# Editing a minibinder against an ArsR/SmtB family transcription factor

The target is a bacterial metalloregulator ArsR/SmtB family transcription factor.

Target sequence: MPETRNSLPDVFDALGDPVRLAIVERLMKEGEVSAGEIAAPFSISKPAISRHISVLEKAGVIERRVDRQFRFLRVRNDTMNDLASWIEHYRRFWETSFDRLEKLFPPAEAEEPNGKSKNEEDNHGR

Starting binder sequence: SNLYMQLLFAFIHFNLILSLVEAGKHVIADVDIEENDDGTYDVDVDVEIVEDPPDPEAVRESAKKALLKLKKLIKKIRKKIKAQ

Predicted structure:
């Protein structure tokens, strides 16, 4: 029995927050960042940042590496690779997300055939 | 590979913007995509929630454009991954 399986729904929930996504985005670009440096660009309290980091750790998105007095955060590549691979192989997941886009922003109504209108149509103007 | 991580990044931003708009938020989103010589992408996504915007239709159009750009990017990355 796999006992270390990350819950993909829990990973998505952890990443569905602008602050947490920004943290992960920075770690993906820079590799490792100290916990203190993560907090600096946000105008929220240190306890609030610490809570965000904890949520990401619990979901298995990031991990700590301790080197003496230094605490570094990094993305868990195994978790992110598993998520990326799962997303790639699950067409149904993509179609559901794209259907939601279509519900929010329905396609324009089908264009009617050009009739005998006397008015000029701007899409032919050149 | 870098393409898998770029796919994940694009999809997460897509779903974040989507969820915010579904929740009734006014979202300004800017998506800048540049293809590198090695076939990977340089993607810059900026998301801002705006309270009581003076032009809600323009804000909604911004979110739509961003979502459509991300959808196109996702499809392009998936095609490249399948070709490998």
């Amino acid at each position: 029995m796999p006992e270390t399986r990350n819950s993909l729904p829990d990973v998505f929930d952890a990443l569905g927050d602008p602050v947490r996504l920004a943290i992960v985005e920075r770690l993906m670009k820079e590799g490792e960042v100290s916990a203190g440096e993560i907090a600096a660009p946000f105008s929220i309290s240190k306890p609030a940042i610490s809570r965000h980091i904890s949520v990401l750790e619990k979901a298995g998105v990031i991990e700590r590496r301790v080197d003496r007095q230094f605490r570094f955060l990094r993305v868990r590549n195994d978790t992110m690779n598993d998520l990326a691979s799962w997303i790639e192989h699950y067409r149904r997941f993509w179609e559901t997300s794209f259907d939601r886009l279509e519900k929010l922003f329905p396609p324009a109504e089908a264009e009617e055939p050009n009739g005998k209108s006397k008015n000029e149509e701007d899409n032919h103007g050149r | 590979s870098n393409l898998y991580m770029q796919l994940l990044f694009a999809f997460i931003h897509f779903n974040l913007i989507l969820s915010l708009v579904e929740a009734g938020k006014h979202v300004i989103a800017d998506v800048d995509i540049e293809e590198n010589d090695d076939g990977t992408y340089d993607v810059d996504v900026d998301v801002e929630i705006v309270e009581d915007p003076p032009d809600p239709e323009a804000v909604r159009e911004s979110a739509k454009k961003a979502l459509l750009k991300l959808k196109k990017l996702i499809k392009k990355i998936r095609k490249k991954i399948k070709a490998q």

All structures and binding outcomes here are computational predictions, and none has been measured.

## Step 1

With the starting design as the reference, what does S19K/R78M do?

Result: Predicted binding is about the same, so the reference stays. Binder Lys19 loses the hydrogen bond that serine makes to target Arg100. Binder Met78 still rests on target Trp94 but, being uncharged, gives up arginine's salt bridge to Glu88. A new contact between binder Ile12 and target Phe12 may help offset these losses.

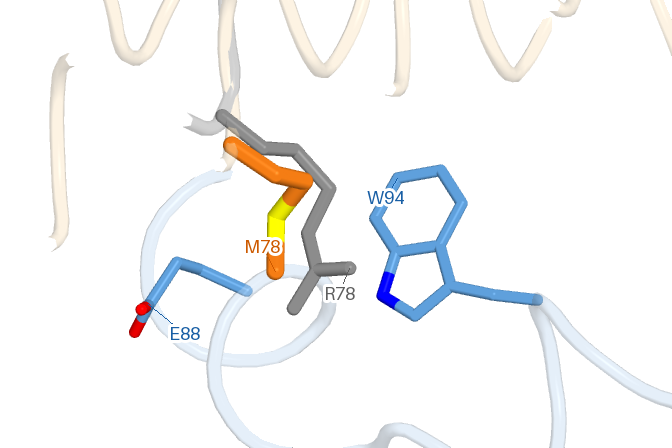
R78M beside target Glu88 and Trp94, with the old side chain gray, the new one orange and target residues blue. Here and below, any dashes link polar atoms that lie close in one sampled model; a bond that most other predictions lack is treated as absent in the text.

## Step 2

How does L7K/H13V compare with the reference?

Result: It ranks far lower. In the reference, binder Leu7 lies against target Glu88 and Trp94, and binder His13 against target Leu21. The variant cannot be placed reliably, so its contacts are unknown. Burying a lysine charge beside tryptophan could be costly, as could shortening His13 to valine, which also favors helices less.

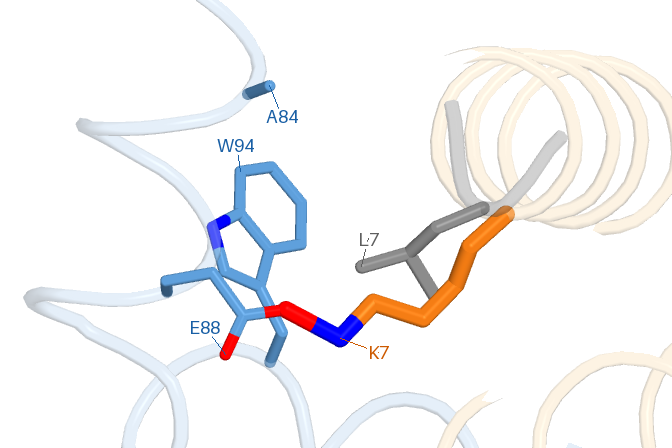
L7K with target Ala84, Glu88 and Trp94.

## Step 3

What follows from L8D/F9E?

Result: The pair is predicted to weaken binding. Binder Leu8 normally sits among target Met80, Leu83 and Ala84, while binder Phe9 meets target Glu25 and Met28. No dependable arrangement emerges for the variant. Plausibly, one carboxylate is poorly solvated on a hydrophobic patch and the other is repelled by target Glu25.

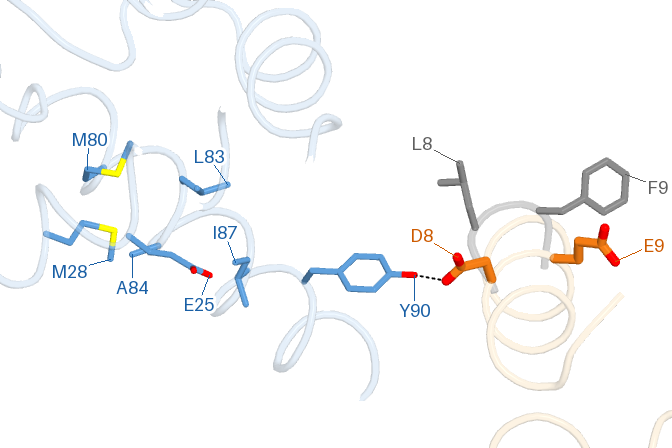
L8D/F9E with target Glu25, Met28, Met80, Leu83 and Ala84 among the surrounding residues.

## Step 4

How does L67R/K82Q, on the binder's second helix, fare?

Result: It is a far poorer predicted binder. Binder Leu67 makes a hydrophobic contact with target Leu101 in the reference, whereas binder Lys82 only grazes target Glu88. That makes the charge at 67 the likelier cause, although the edits are not separated and the variant's placement is uncertain.

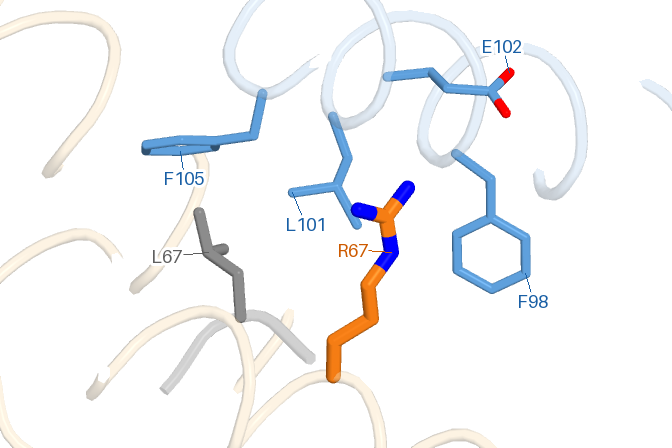
L67R, overlaid on the reference's pose, with target Phe98, Leu101, Glu102 and Phe105.

## Step 5

Where does L7F/I74E rank?

Result: It ranks about level with the reference and is not kept. Binder Phe7 retains target Trp94 and exchanges Glu88 for Ile87, while binder Glu74 retains Trp94 and adds target Phe98. Other contacts shift both ways: binder Ala10 and Phe14 reach Trp94, but binder Met5 leaves target Met80. The gains and losses may roughly cancel.

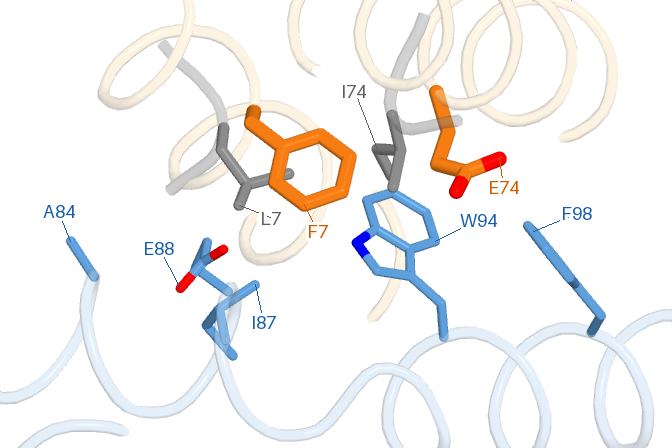
L7F/I74E with target Ala84, Ile87, Glu88, Trp94 and Phe98.

## Step 6

What is the effect of L8G/R60Q?

Result: It is predicted to impair binding. Glycine removes the side chain that covers target Met80, Leu83 and Ala84, and may loosen the helix. Replacing binder Arg60 puts at risk its hydrogen bond to the backbone of target Leu104 and its contact with Phe105. Either could matter, but the modelled complex is too uncertain to tell.

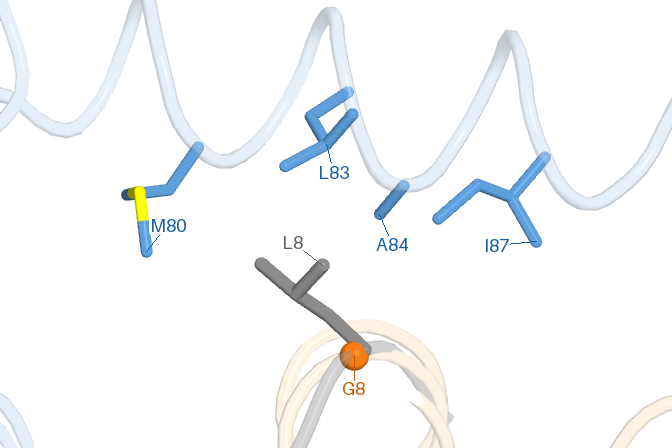
L8G, superimposed on the reference's pose, with target Met80, Leu83, Ala84 and Ile87.

## Step 7

How does the design respond to S19A/K71L?

Result: The variant ranks lower. Alanine cannot make binder Ser19's hydrogen bond to target Arg100. Leucine might seem a good replacement for binder Lys71 against target Phe98, yet the pair brings no net benefit. Without a trustworthy pose, the contacts cannot settle why.

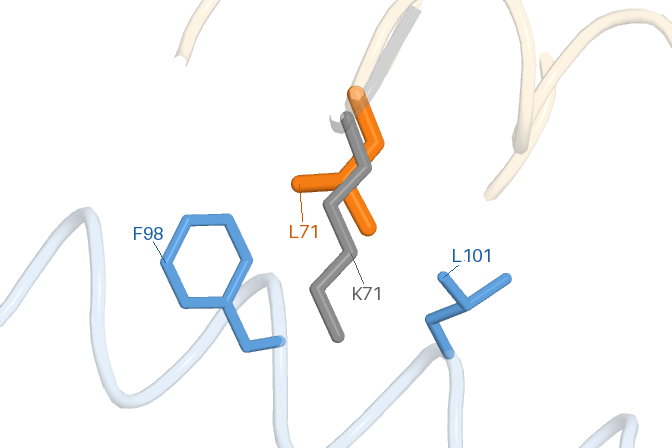
K71L beside target Phe98 and Leu101.

## Step 8

What happens with L16A/R78M?

Result: It is inferior by the score. Binder Leu16 covers target Gly16 and Pro18, whereas the small Ala16 only brushes target Leu15 and Leu21. Binder Met78 again forfeits the salt bridge to target Glu88, which also loses contact with binder Tyr4 and Leu7. Since R78M appears in the neutral pair of step 1, the lost leucine packing is a reasonable suspect.

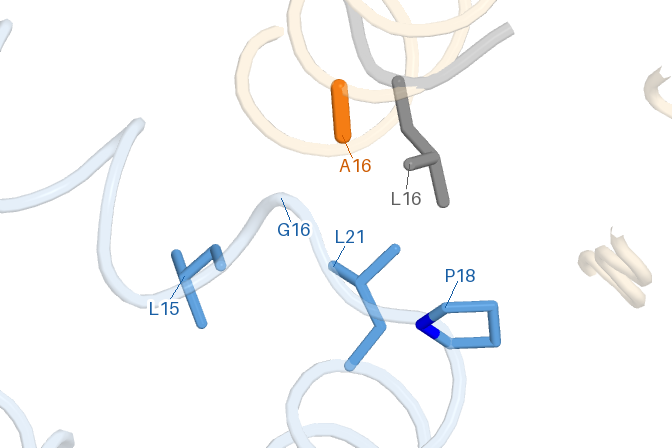
L16A with target Leu15, Gly16, Pro18 and Leu21.

## Step 9

Does H13E/K71A alter predicted binding?

Result: It is predicted to weaken binding. Binder His13 leans on target Leu21, but Glu13 brings a negative charge close to target Glu25, which suggests repulsion. Binder Ala71 still touches target Phe98. Lost contacts elsewhere, including binder Leu16 with target Pro18, may add to the cost.

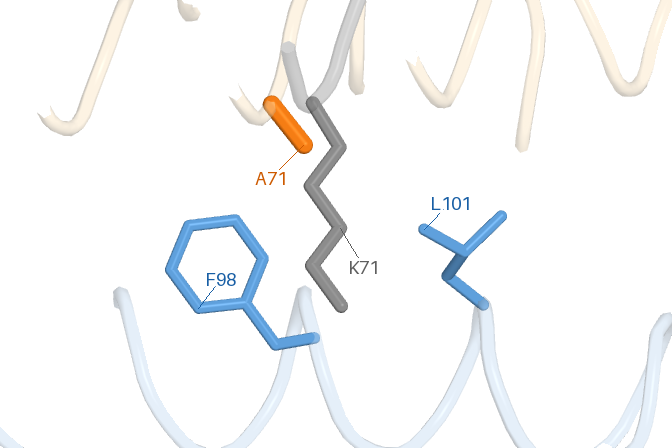
K71A beside target Phe98 and Leu101.

## Step 10

What comes of placing two phenylalanines, Y4F/K71F?

Result: The variant is a poorer predicted binder. Binder position 4 loses its hydroxyl near target Glu88, and position 71 trades a flexible charged chain for a rigid ring near target Phe98. Its docking is unresolved, so the cause is unclear, but an aromatic neighbor evidently does not guarantee a gain from another ring.

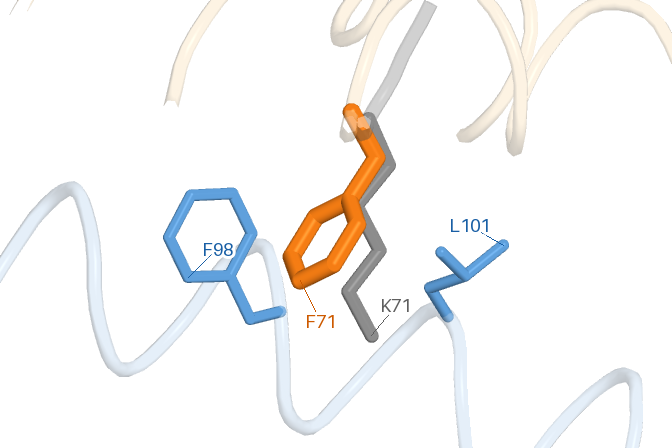
K71F beside target Phe98 and Leu101.

## Step 11

How does S19K/K71E compare with the reference?

Result: It is predicted to strengthen binding greatly and becomes the reference. Binder Lys19 hydrogen-bonds to the backbone of target Gly16, replacing serine's bond to Arg100. Binder Glu71 lies against target Leu101 as well as Phe98. Among other changes, binder His13 gains a hydrogen bond to target Glu25. S19K gives no net gain in step 1, which hints at a role for Glu71, but R78M could have masked a benefit there.

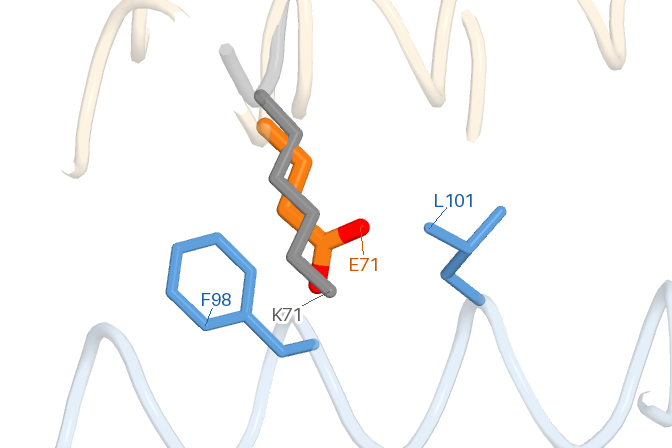
K71E beside target Phe98 and Leu101.

## Step 12

What does F9Y/N15S do to this reference?

Result: It ranks far lower. Binder Phe9 now nestles among target Leu21, Glu25, Met28 and Met80. Tyr9 hydrogen-bonds to Glu25 but loses the hydrophobic partners, perhaps because its hydroxyl suits them poorly. Binder Asn15 touches target Phe12 and hydrogen-bonds to Arg100, while the shorter Ser15 holds no consistent contact. Both losses could contribute.

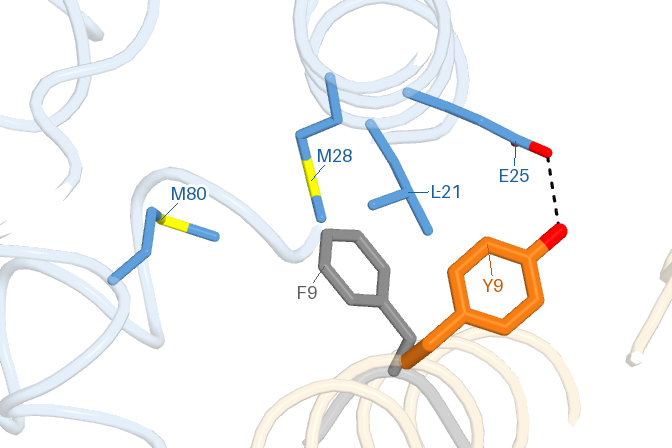
F9Y with target Leu21, Glu25, Met28 and Met80.

## Step 13

Where does K19S/R78M rank?

Result: It is far inferior by the score. Binder Ser19 recovers its bond to target Arg100, but the bond to target Gly16 goes, as does the one between binder His13 and target Glu25. Binder Met78 keeps target Trp94, touches Glu88 and removes a positive charge near Arg91. That exchange looks mild, so losing Lys19 is the more plausible cause.

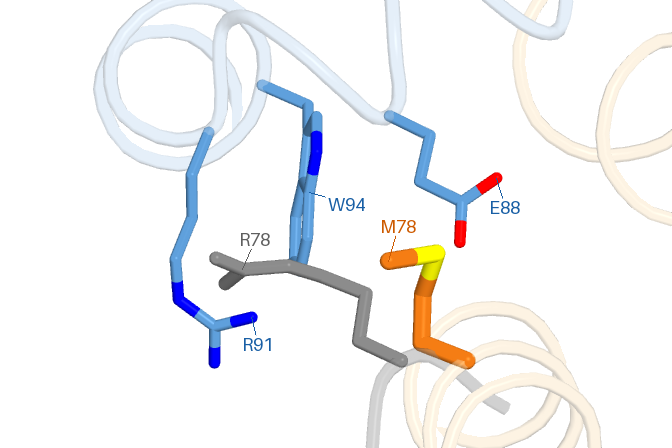
R78M with target Glu88, Arg91 and Trp94.

## Step 14

What is the outcome of N15F/R78D?

Result: It is predicted to impair binding severely. Binder Phe15 cannot reproduce asparagine's hydrogen bond to target Arg100 and hardly engages the surface. Binder Asp78 stays on target Trp94 and forms a salt bridge with Arg91, but also approaches the negative Glu88. With opposite target charges nearby, either charge at binder position 78 may meet some repulsion.

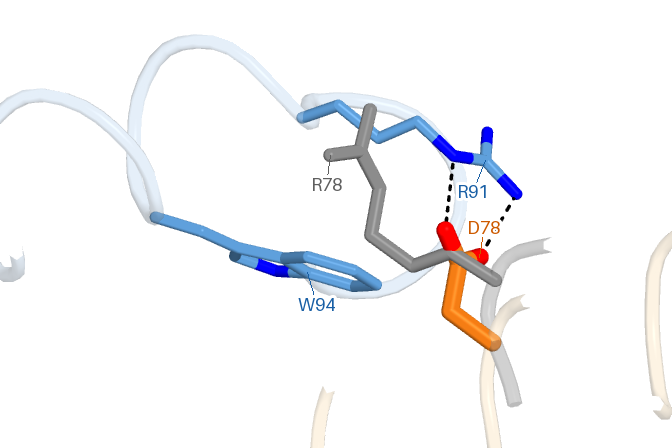
R78D with target Arg91 and Trp94.

## Step 15

How does Y4R/V21A fare?

Result: It is a better predicted binder, and both edits are carried forward. Binder Arg4 preserves tyrosine's packing against target Glu88 and adds a salt bridge to it. Binder Ala21 largely withdraws from target Leu104, which valine contacts. The new charge pair is the most apparent explanation, though its effect is not isolated.

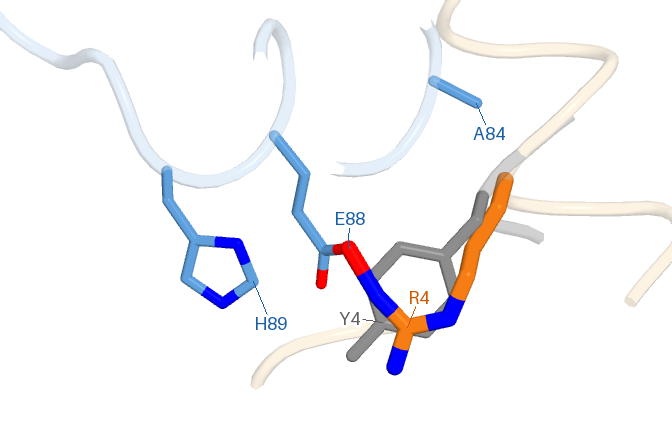
Y4R with target Ala84, Glu88 and His89.

## Step 16

What follows from A21G/R78H?

Result: The pair is predicted to improve binding and gives the new reference. Binder His78 rests on target Trp94, as arginine does, and adds a hydrogen bond to target Arg91. A mostly neutral, polar ring may suit this mix of aromatic and charged neighbors. Binder Gly21, like alanine, only skims target Leu104, so the contacts reveal no benefit there.

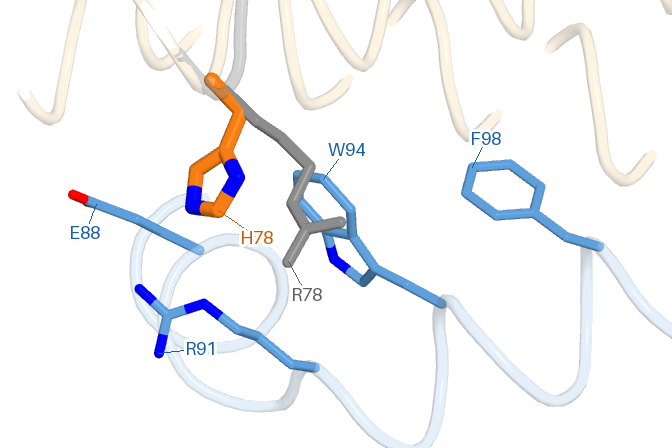
R78H with target Glu88, Arg91, Trp94 and Phe98.

## Step 17

What is the effect of L7A/L16R?

Result: The variant ranks far lower. Binder Leu7 spans target Ile87, Glu88 and Trp94, while Ala7 scarcely reaches Trp94. Binder Leu16 covers target Gly16, Asp17 and Pro18, while Arg16 keeps only Pro18. Binder Lys19 also loses its bond to that loop. Reduced packing at both sites probably contributes.

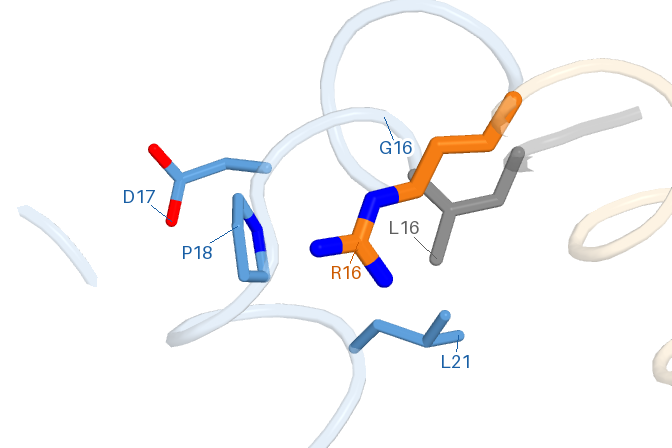
L16R with target Gly16, Asp17, Pro18 and Leu21.

## Step 18

How does the design respond to E71N/I74L?

Result: It is predicted to weaken binding sharply. Binder Asn71, shorter than glutamate, nearly loses target Phe98, while binder Leu74 keeps isoleucine's contact with target Trp94. On the first helix, binder Phe14 leaves Phe98, and binder Ile12 and Asn15 leave target Phe12. Small changes in length or branching may therefore disturb the fit of both helices.

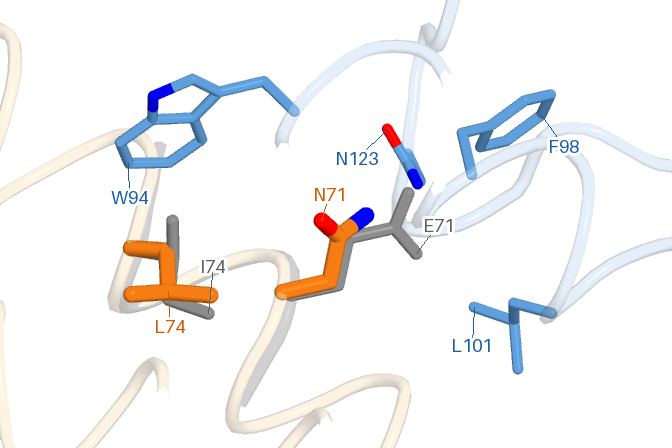
E71N/I74L with target Trp94, Phe98, Leu101 and Asn123.

## Step 19

How does G21R/E71Q compare with the reference?

Result: It ranks about the same, and the reference stays. Binder Arg21 makes only glancing contact with target Leu104 and Phe105. Binder Gln71 matches glutamate in length and maintains the contact with target Phe98. Together with step 18, this suggests that reach matters more than negative charge at 71, though both comparisons include a second edit.

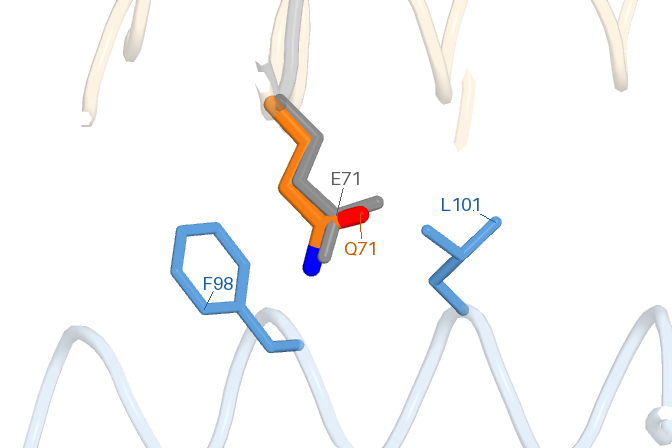
E71Q beside target Phe98 and Leu101.

## What this target wants from a binder

The best predicted design comes from step 16 and carries Y4R/S19K/V21G/K71E/R78H. It ranks far higher than the start, and its interface is modelled with confidence.

Final binder sequence: SNLRMQLLFAFIHFNLILKLGEAGKHVIADVDIEENDDGTYDVDVDVEIVEDPPDPEAVRESAKKALLKLEKLIKKIHKKIKAQ

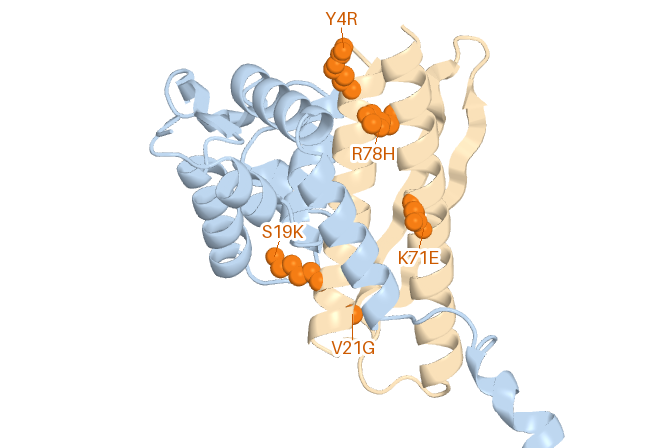
The whole final complex, with the target pale blue, the binder pale orange and side chains that differ from the start as orange spheres.

The predictions favor a hydrophobic face on the binder's first helix. Binder Leu7 and Phe11 meet target Ile87 and Trp94, binder Leu8 covers target Leu83 and Ala84, and binder Phe9 and Ile12 gather around target Leu21. Binder Leu16 covers the target loop at Gly16. Binder Phe14 and Leu18, with Leu67 and Ile74 from the second helix, extend the packing along target Trp94 to Phe105.

Around this core, they favor polar side chains that reach specific partners: binder Arg4 to target Glu88, His13 to target Glu25, Asn15 and Glu22 to target Arg100, and His78 to target Arg91. Binder Lys19 and Arg60 bond to the target backbone at Gly16 and Leu104, respectively. Glutamate or glutamine appears to suit binder position 71, while position 21 seems to need no bulk.

Because every step pairs two edits, these preferences remain inferences. The predictions generally favor avoiding charge or truncation at binder positions 7, 8 and 16, added polarity at 9 and 67, an acid at 13 beside target Glu25, and replacements that sacrifice the hydrogen bonds of binder Asn15 or Lys19.